# Designing an antibody Fv against KhpA

This site on KhpA, a bacterial RNA-binding protein, poses a mixed chemical problem. Hydrophobic side chains lie among acidic and basic ones, next to a glycine-rich stretch that offers mostly backbone. A binder has to cover the nonpolar surface while leaving the polar groups with partners.

Target sequence: MKPLLEHMVKALVDHPDEIQVKEVIEGQTLRLQLFVHTDDIGKVIGKQGKTARAIRTVLSAAPSPHKRVQLDIME

Starting Fv: VH: QVQLVQSGAEVKKPGSSVKVSCKASGYTFTSHFIHWVRQAPGQGLEWIGVIYPKDGASAYNQKFKGRATITADKSTSTAYMELSSLRSEDTAVYYCARRDYPRDPSRRYEVVWGQGTLVTVSS VL: QIQLTQSPSSLSASVGDRVTITCSASSSVLYLYWYQQKPGKAPKAWIYKTSNLASGVPSRFSGSGSGTDYTLTISSLQPEDFATYYCQQSELTNSTFGGGTKVEIK

Predicted starting complex, target first:
């Protein structure tokens, strides 16, 4: 899940070397905590959250040993 | 010094719309997100949504999706929150806020709030 | 959407008392934020990232917790601590506040 998220986000941002993803397993949920360069946060969210929703849709559709995958976009 | 100055109080009829302004000064307007929060009389805080003025990225509390529109005008350093189809339950003080999440460890988290705008919805 | 439940909704305590306010999340959050609000005023940032005091916050305040369970503690209540305290989880696309805890000084 982390490499998939990193791959998608690298295509969206101007500072791909600033991408950090932390994985936290909580019960049957995998939480992905995404940090990007401050100037890129809006590119990940998109207008009306459309980009963030698209990323979450891809993550939820991908094969995973966890029941749920949750994305947190960190300010 | 960072300031957020909001438009004045408004009285509205049910079914109408209100647009509250939030003029920012004392910092680079495009560098920070602007959040909108409301508080009904005697009630708690409720997050409405957020905008990133640099590129117009935005997100909304699902409760307000379809009724709330948050925009920003870079030329005037002003954010706006518009709420449509007003109900009496929308009577509240509306705040804008700039949240500063410093990446520099020598700086602390700060939130600058606007003074609040009372919107009263009554027939 | 993550729901935050604060407890108690209100409390009354004496100067010098140790006061603890809890915030429980419906699912795990990374960081929890606390705000202080006095009547007729905008809220003030109080505690950020679970345990860090905002600028100007007295050292008698502390925050702790992880996962779903978080606390704000006042080690020795002072008269100026009369306020309502709100917790917040603040993921950028889906932020929520707790219902608030009103602290009254006897």

Every structure and every effect on binding described here comes from computation, not experiment. Residues are numbered sequentially along each chain, without an antibody numbering scheme. Each variant is made from the template, the best design so far, and takes its place only if predicted to bind better.

## The VL loops at the target's strands and helices

The first variant has tryptophan in place of VL Leu30, in CDR-L1. Of the two designs, the variant is the better predicted binder. Leucine rests on target Phe35 and Met74. Tryptophan instead spreads across target Lys22, Val24, Arg31, Gln33 and Asp72, and hydrogen-bonds to Asp72. Its broad ring probably suits these strands because it can cover the carbon stems of polar side chains while offering a donor. This variant becomes the template.

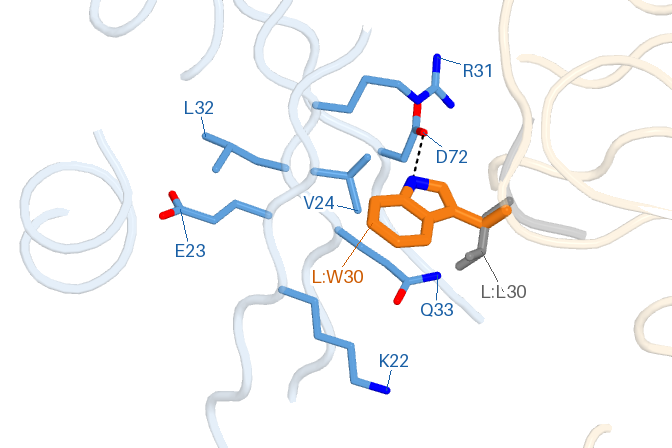
Tryptophan in place of VL Leu30, with the old side chain gray, the new one orange, and target residues including Lys22, Val24, Gln33 and Asp72 blue. These views use one predicted model apiece and draw its polar contacts as dashes; a bond that most other predictions lack is treated as absent in the text.

Where phenylalanine stands in place of VL Glu91, in CDR-L3, predicted affinity drops sharply. Glutamate, although close to the acidic target Asp72, forms a salt bridge with target Arg56 and a hydrogen bond to the backbone of target Ile73. Phenylalanine lies against target Arg31, Asp72 and Met74 but makes neither polar link. Those links appear to be worth more than the new packing and the relief of charge repulsion.

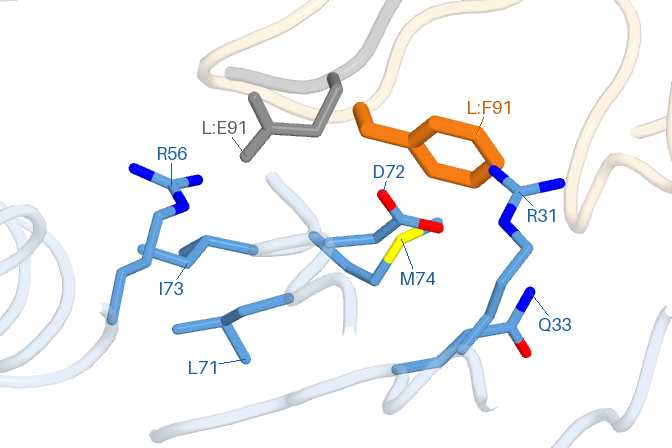
Phenylalanine in place of VL Glu91, with target Arg31, Arg56, Asp72, Ile73 and Met74.

Tryptophan in place of VL Thr93, also in CDR-L3, pushes predicted binding far downward. Threonine sits against target Ile45 and hydrogen-bonds to target Arg56. The variant cannot be placed reliably, so its contacts are unknown, and crowding by the large ring is only a plausible guess.

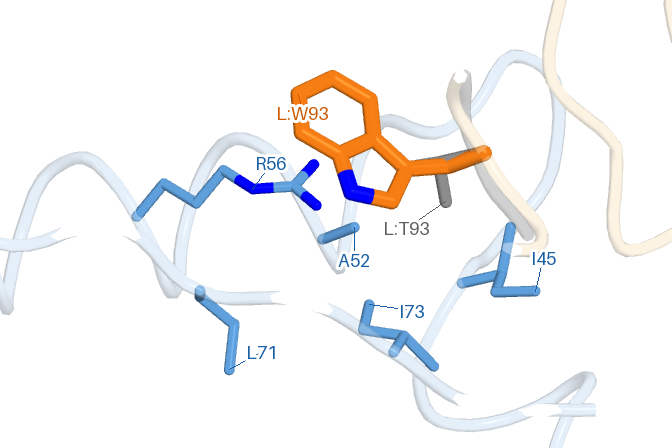
Tryptophan in place of VL Thr93, overlaid on the template's pose, with target Ile45, Ala52 and Arg56.

## CDR-H1 near the target's C-terminus

For tyrosine in place of VH His35, the predicted change in binding is negligible. Both side chains hydrogen-bond to target Glu75, and the variant adds a contact between VL Glu91 and target Ile73. Either donor seems to serve, and the template keeps histidine.

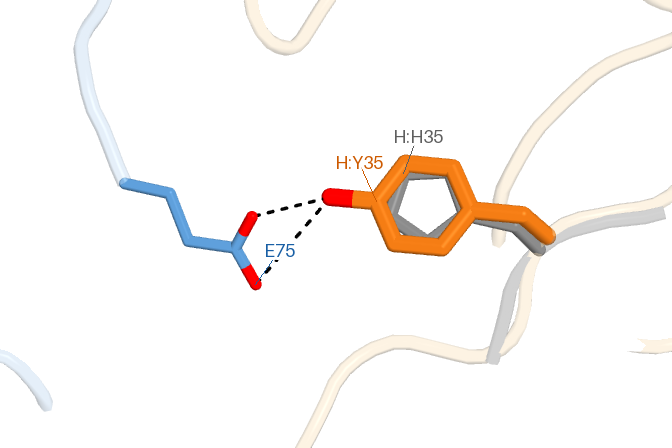
Tyrosine in place of VH His35, with target Glu75.

Were the binder to take on proline in place of VH Phe33, the expected result would be a loss of binding. Phenylalanine covers target Ile41, Ile45 and Glu75, whereas proline only grazes Glu75. VH Tyr52 picks up both isoleucines but loses its hydrogen bond to the backbone of target Thr38. VH Ser58 also loses a backbone bond to target Gln48, and VH Lys54 approaches the like-charged target Lys43. The rearrangement apparently cannot make up for the missing ring.

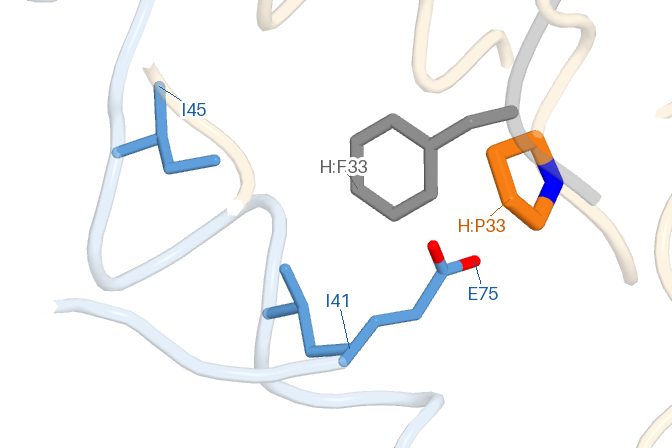
Proline in place of VH Phe33, with target Ile41, Ile45 and Glu75.

## CDR-L1 along the strands

In the modelled complex, the variant with histidine in place of VL Ser28 binds more favorably than the template. Serine touches target Glu26 and Arg31, and its backbone hydrogen-bonds to Arg31. Histidine leans on target Val24, and its backbone bonds to both Glu26 and Arg31. Nearby, VL Ser27 gains a hydrogen bond to target Arg31 and VL Trp30 reaches target Glu23, suggesting that the whole loop seats better. The template now carries VL His28 and Trp30.

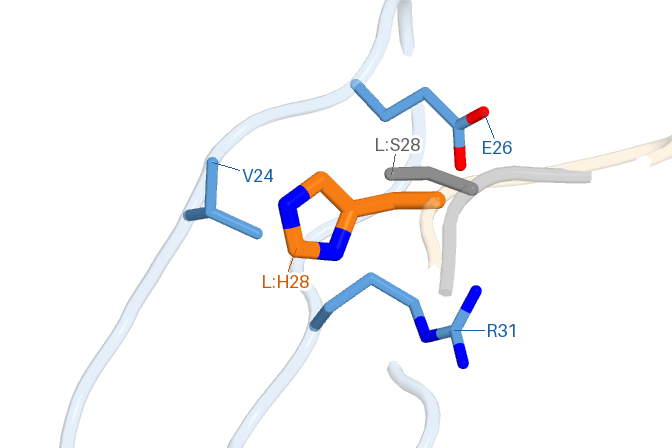
Histidine in place of VL Ser28, with target Val24, Glu26 and Arg31.

## CDR-L3 and CDR-H3 around the C-terminal strand

Between the template and a variant with aspartate in place of VL Glu91, the template is the better predicted binder. Aspartate stays against the like-charged target Asp72 but loses the salt bridge to target Arg56 and the bond to the target Ile73 backbone. New contacts from VL Tyr31 and Leu92 to target Met74 do not compensate. The position seems to need glutamate's reach as well as its charge.

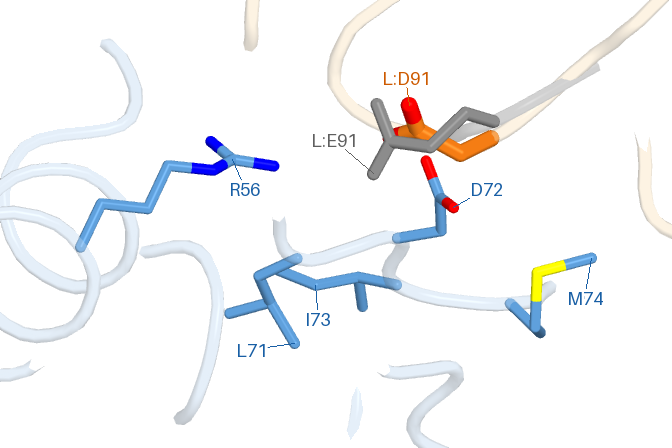
Aspartate in place of VL Glu91, with target Arg56, Asp72 and Ile73.

With proline in place of VH Arg99, in CDR-H3, computed affinity falls. Both residues only brush target Glu75, and the variant adds a contact between VL Leu92 and target Met74. The contacts do not explain the loss.

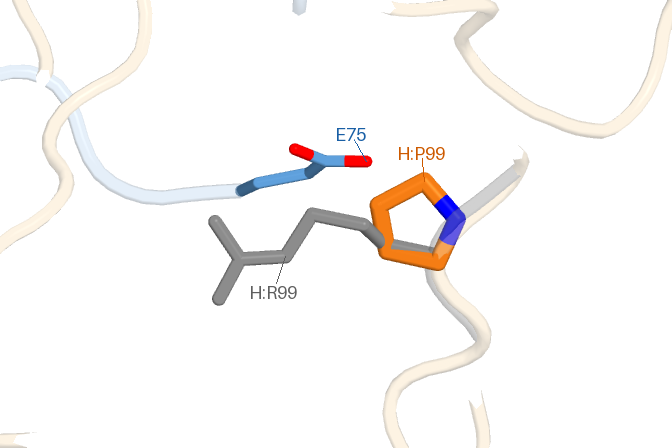
Proline in place of VH Arg99, with target Glu75.

Histidine in place of VH Arg99 moves predicted binding downward too. Like arginine, it scarcely meets target Glu75. Since two quite different replacements both lose, arginine may contribute indirectly, through loop shape or longer-range attraction to the acidic C-terminus.

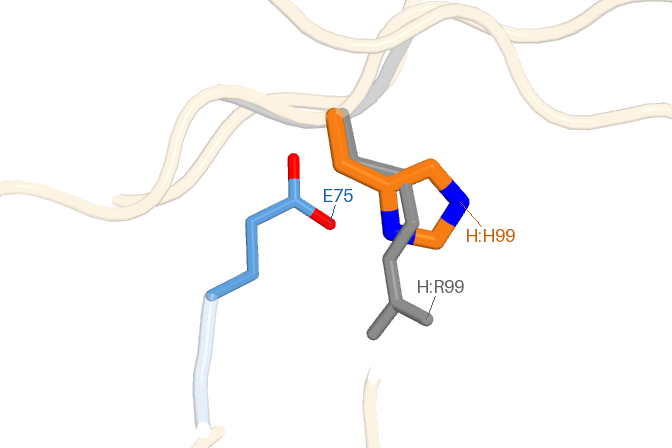
Histidine in place of VH Arg99, with target Glu75.

For tryptophan in place of VL Leu92, in CDR-L3, the computed change in binding is a large decrease. Leucine fits against target Ile45 and Glu75 and pairs backbone to backbone with target Ile73. Tryptophan keeps all this, adds packing against target Ile41 and Ile73, and bonds to the target Met74 backbone. However, target Glu75 loses VH Phe33 and His35 as partners and bonds to VL Tyr33 and Ser90 instead. The bulky ring may disturb an arrangement that matters more than its added contacts.

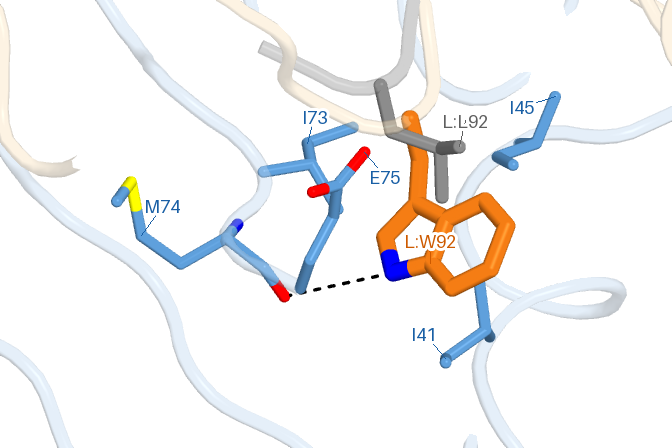
Tryptophan in place of VL Leu92, with target Ile41, Ile45, Ile73 and Glu75.

## CDR-H2 at the glycine-rich loop

Putting asparagine in place of VH Gly56 would, by prediction, weaken binding. Glycine hardly reaches target Lys47. Asparagine settles against it, but VH Ser58 loses its backbone pairing with target Gln48. Glycine's conformational freedom may help CDR-H2 line up with the target loop.

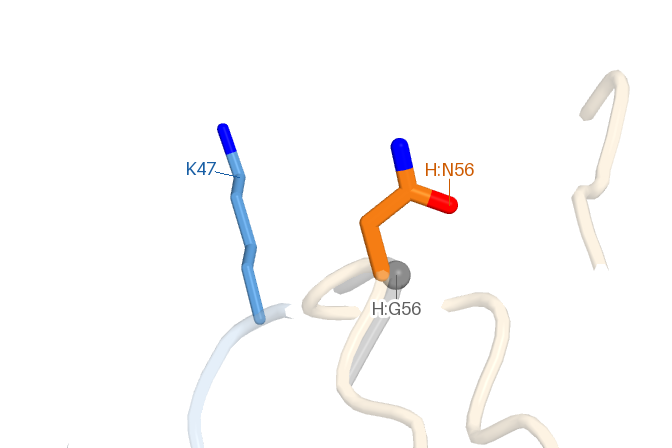
Asparagine in place of VH Gly56, with target Lys47.

## The VL loops from helix to sheet

In the computed complex, the variant with asparagine in place of VL Leu92 binds far less favorably than the template. Asparagine retains the backbone pairing with target Ile73 and the contact with Glu75, and adds a bond to the target Met74 backbone, but it gives up Ile45. Losses elsewhere include the salt bridge from VL Glu91 to target Arg56 and the backbone pairing of VH Ser58 with target Gln48. A polar amide is probably a poor substitute on this hydrophobic patch.

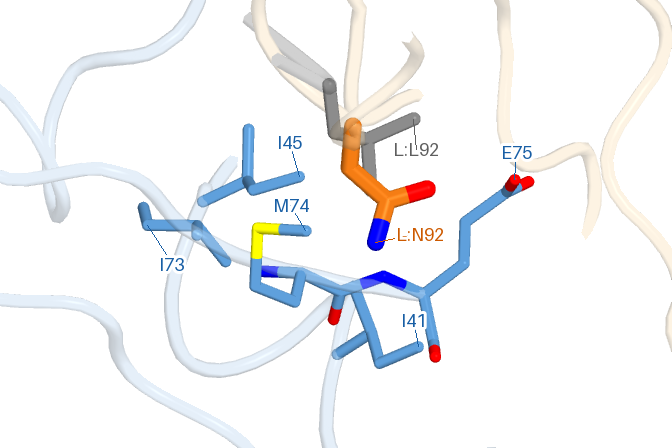
Asparagine in place of VL Leu92, with target Ile45, Ile73, Met74 and Glu75.

Of the template and a variant with lysine in place of VL Leu92, the template is by far the better predicted binder. Lysine keeps leucine's contacts, adds packing against target Ile41 and Ile73, and forms a salt bridge with target Glu75. As with tryptophan, though, Glu75 parts from VH Phe33 and His35. The bridge probably fails to repay that disruption and the cost of drawing a charge out of water.

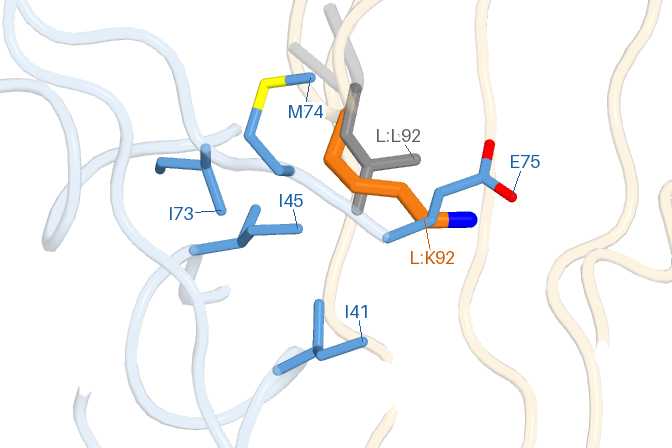
Lysine in place of VL Leu92, with target Ile41, Ile45, Ile73 and Glu75.

Where leucine returns in place of VL Trp30, predicted affinity falls steeply. Leucine touches target Lys22, Gln33 and Phe35, giving up Glu23, Val24, Arg31 and the hydrogen bond to Asp72. VL His28 gains a contact with target Glu26, but the reversal supports the view that this surface needs the indole's breadth, its donor, or both.

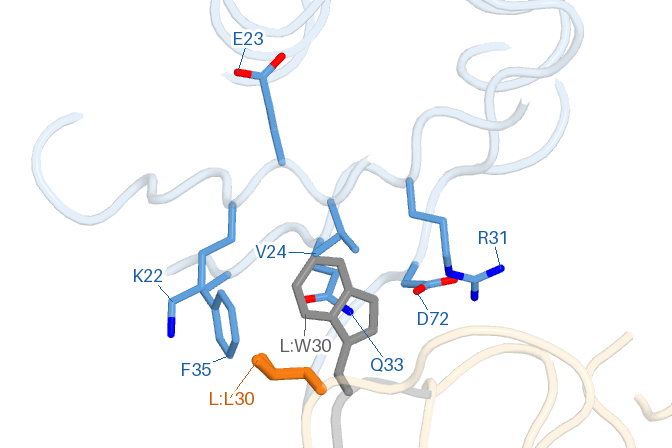
Leucine in place of VL Trp30, with target Lys22, Val24, Gln33, Phe35 and Asp72.

## CDR-H2 against the helix

Leucine in place of VH Tyr52 leaves predicted binding essentially where it is. Tyrosine lies on target Gly42 and hydrogen-bonds to the backbone of target Thr38, while leucine only skims Gly42. VH Asp55 also leaves that glycine, and VH Arg103 comes to rest on target Thr38. Either the lost contacts contribute little or the new one offsets them. The template keeps tyrosine.

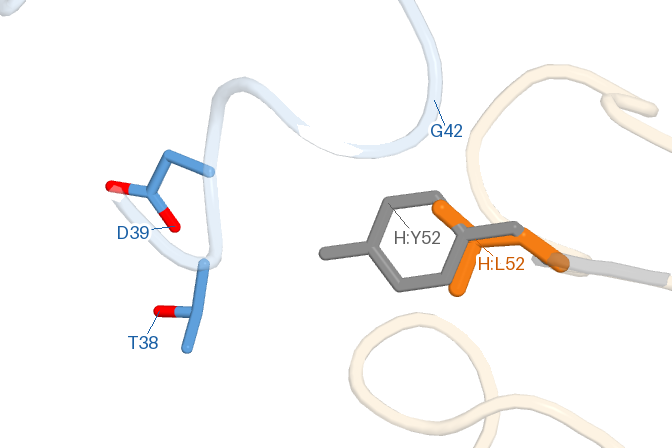
Leucine in place of VH Tyr52, with target Thr38, Asp39 and Gly42.

For valine in place of VH Ala57, the predicted effect on binding is a large decrease. Alanine nestles against target Gly42, Ile45 and Gly46. Valine loses Gly46, as does the backbone of neighboring VH Ser58. VH Phe33 also comes off target Ile45 and VH Tyr52 off target Gly42, although CDR-L3 gains some packing. The branched side chain probably wedges VH away from a surface that alanine approaches closely.

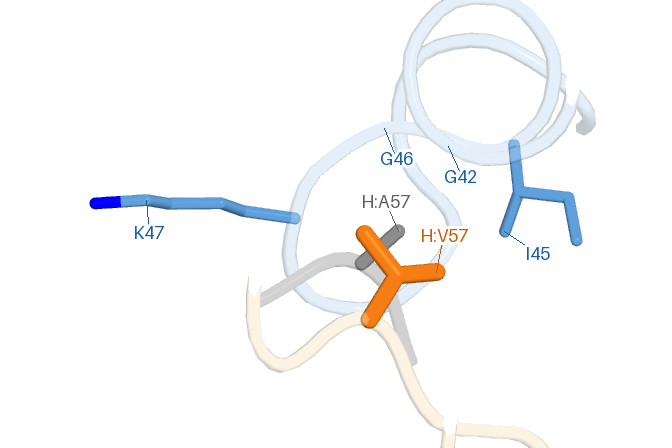
Valine in place of VH Ala57, with target Gly42, Ile45, Gly46 and Lys47.

## What the site wants from a binder

The best design has histidine in place of VL Ser28 and tryptophan in place of VL Leu30, with VH unchanged. It is predicted to bind far better than the starting Fv, and its interface is modelled with confidence.

Final Fv: VH: QVQLVQSGAEVKKPGSSVKVSCKASGYTFTSHFIHWVRQAPGQGLEWIGVIYPKDGASAYNQKFKGRATITADKSTSTAYMELSSLRSEDTAVYYCARRDYPRDPSRRYEVVWGQGTLVTVSS VL: QIQLTQSPSSLSASVGDRVTITCSASSHVWYLYWYQQKPGKAPKAWIYKTSNLASGVPSRFSGSGSGTDYTLTISSLQPEDFATYYCQQSELTNSTFGGGTKVEIK

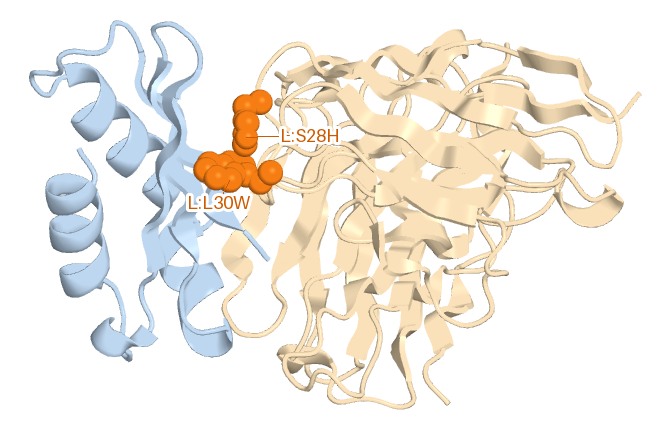
The whole final complex, with the target pale blue, the binder pale orange, and the VL His28 and Trp30 side chains as orange spheres.

On the target's strands, the predictions favor rings with some polar character: VL Trp30 to span the surface and bond to target Asp72, and VL His28 beside target Val24. In CDR-L3 they favor a close fit, with an acid long enough to reach target Arg56 at VL Glu91, a medium hydrophobic side chain against target Ile45 at VL Leu92, and a compact hydrogen-bonding one at VL Thr93.

In VH, they favor the ring of Phe33 over target Ile41 and Ile45, and the small Gly56 and Ala57, which appear to let VH Ser58 pair with the backbone of the glycine-rich loop. VH Arg99 is preferred despite little direct contact. There is some latitude at VH His35, which accepts tyrosine, and VH Tyr52, which accepts leucine.

The predictions argue against shortening or removing the acid at VL Glu91, adding bulk, polarity or positive charge at VL Leu92, and enlarging the small CDR-H2 residues. A large ring at VL Thr93 is also disfavored, though its structure is uncertain. A new contact should always be weighed against those its neighbors lose.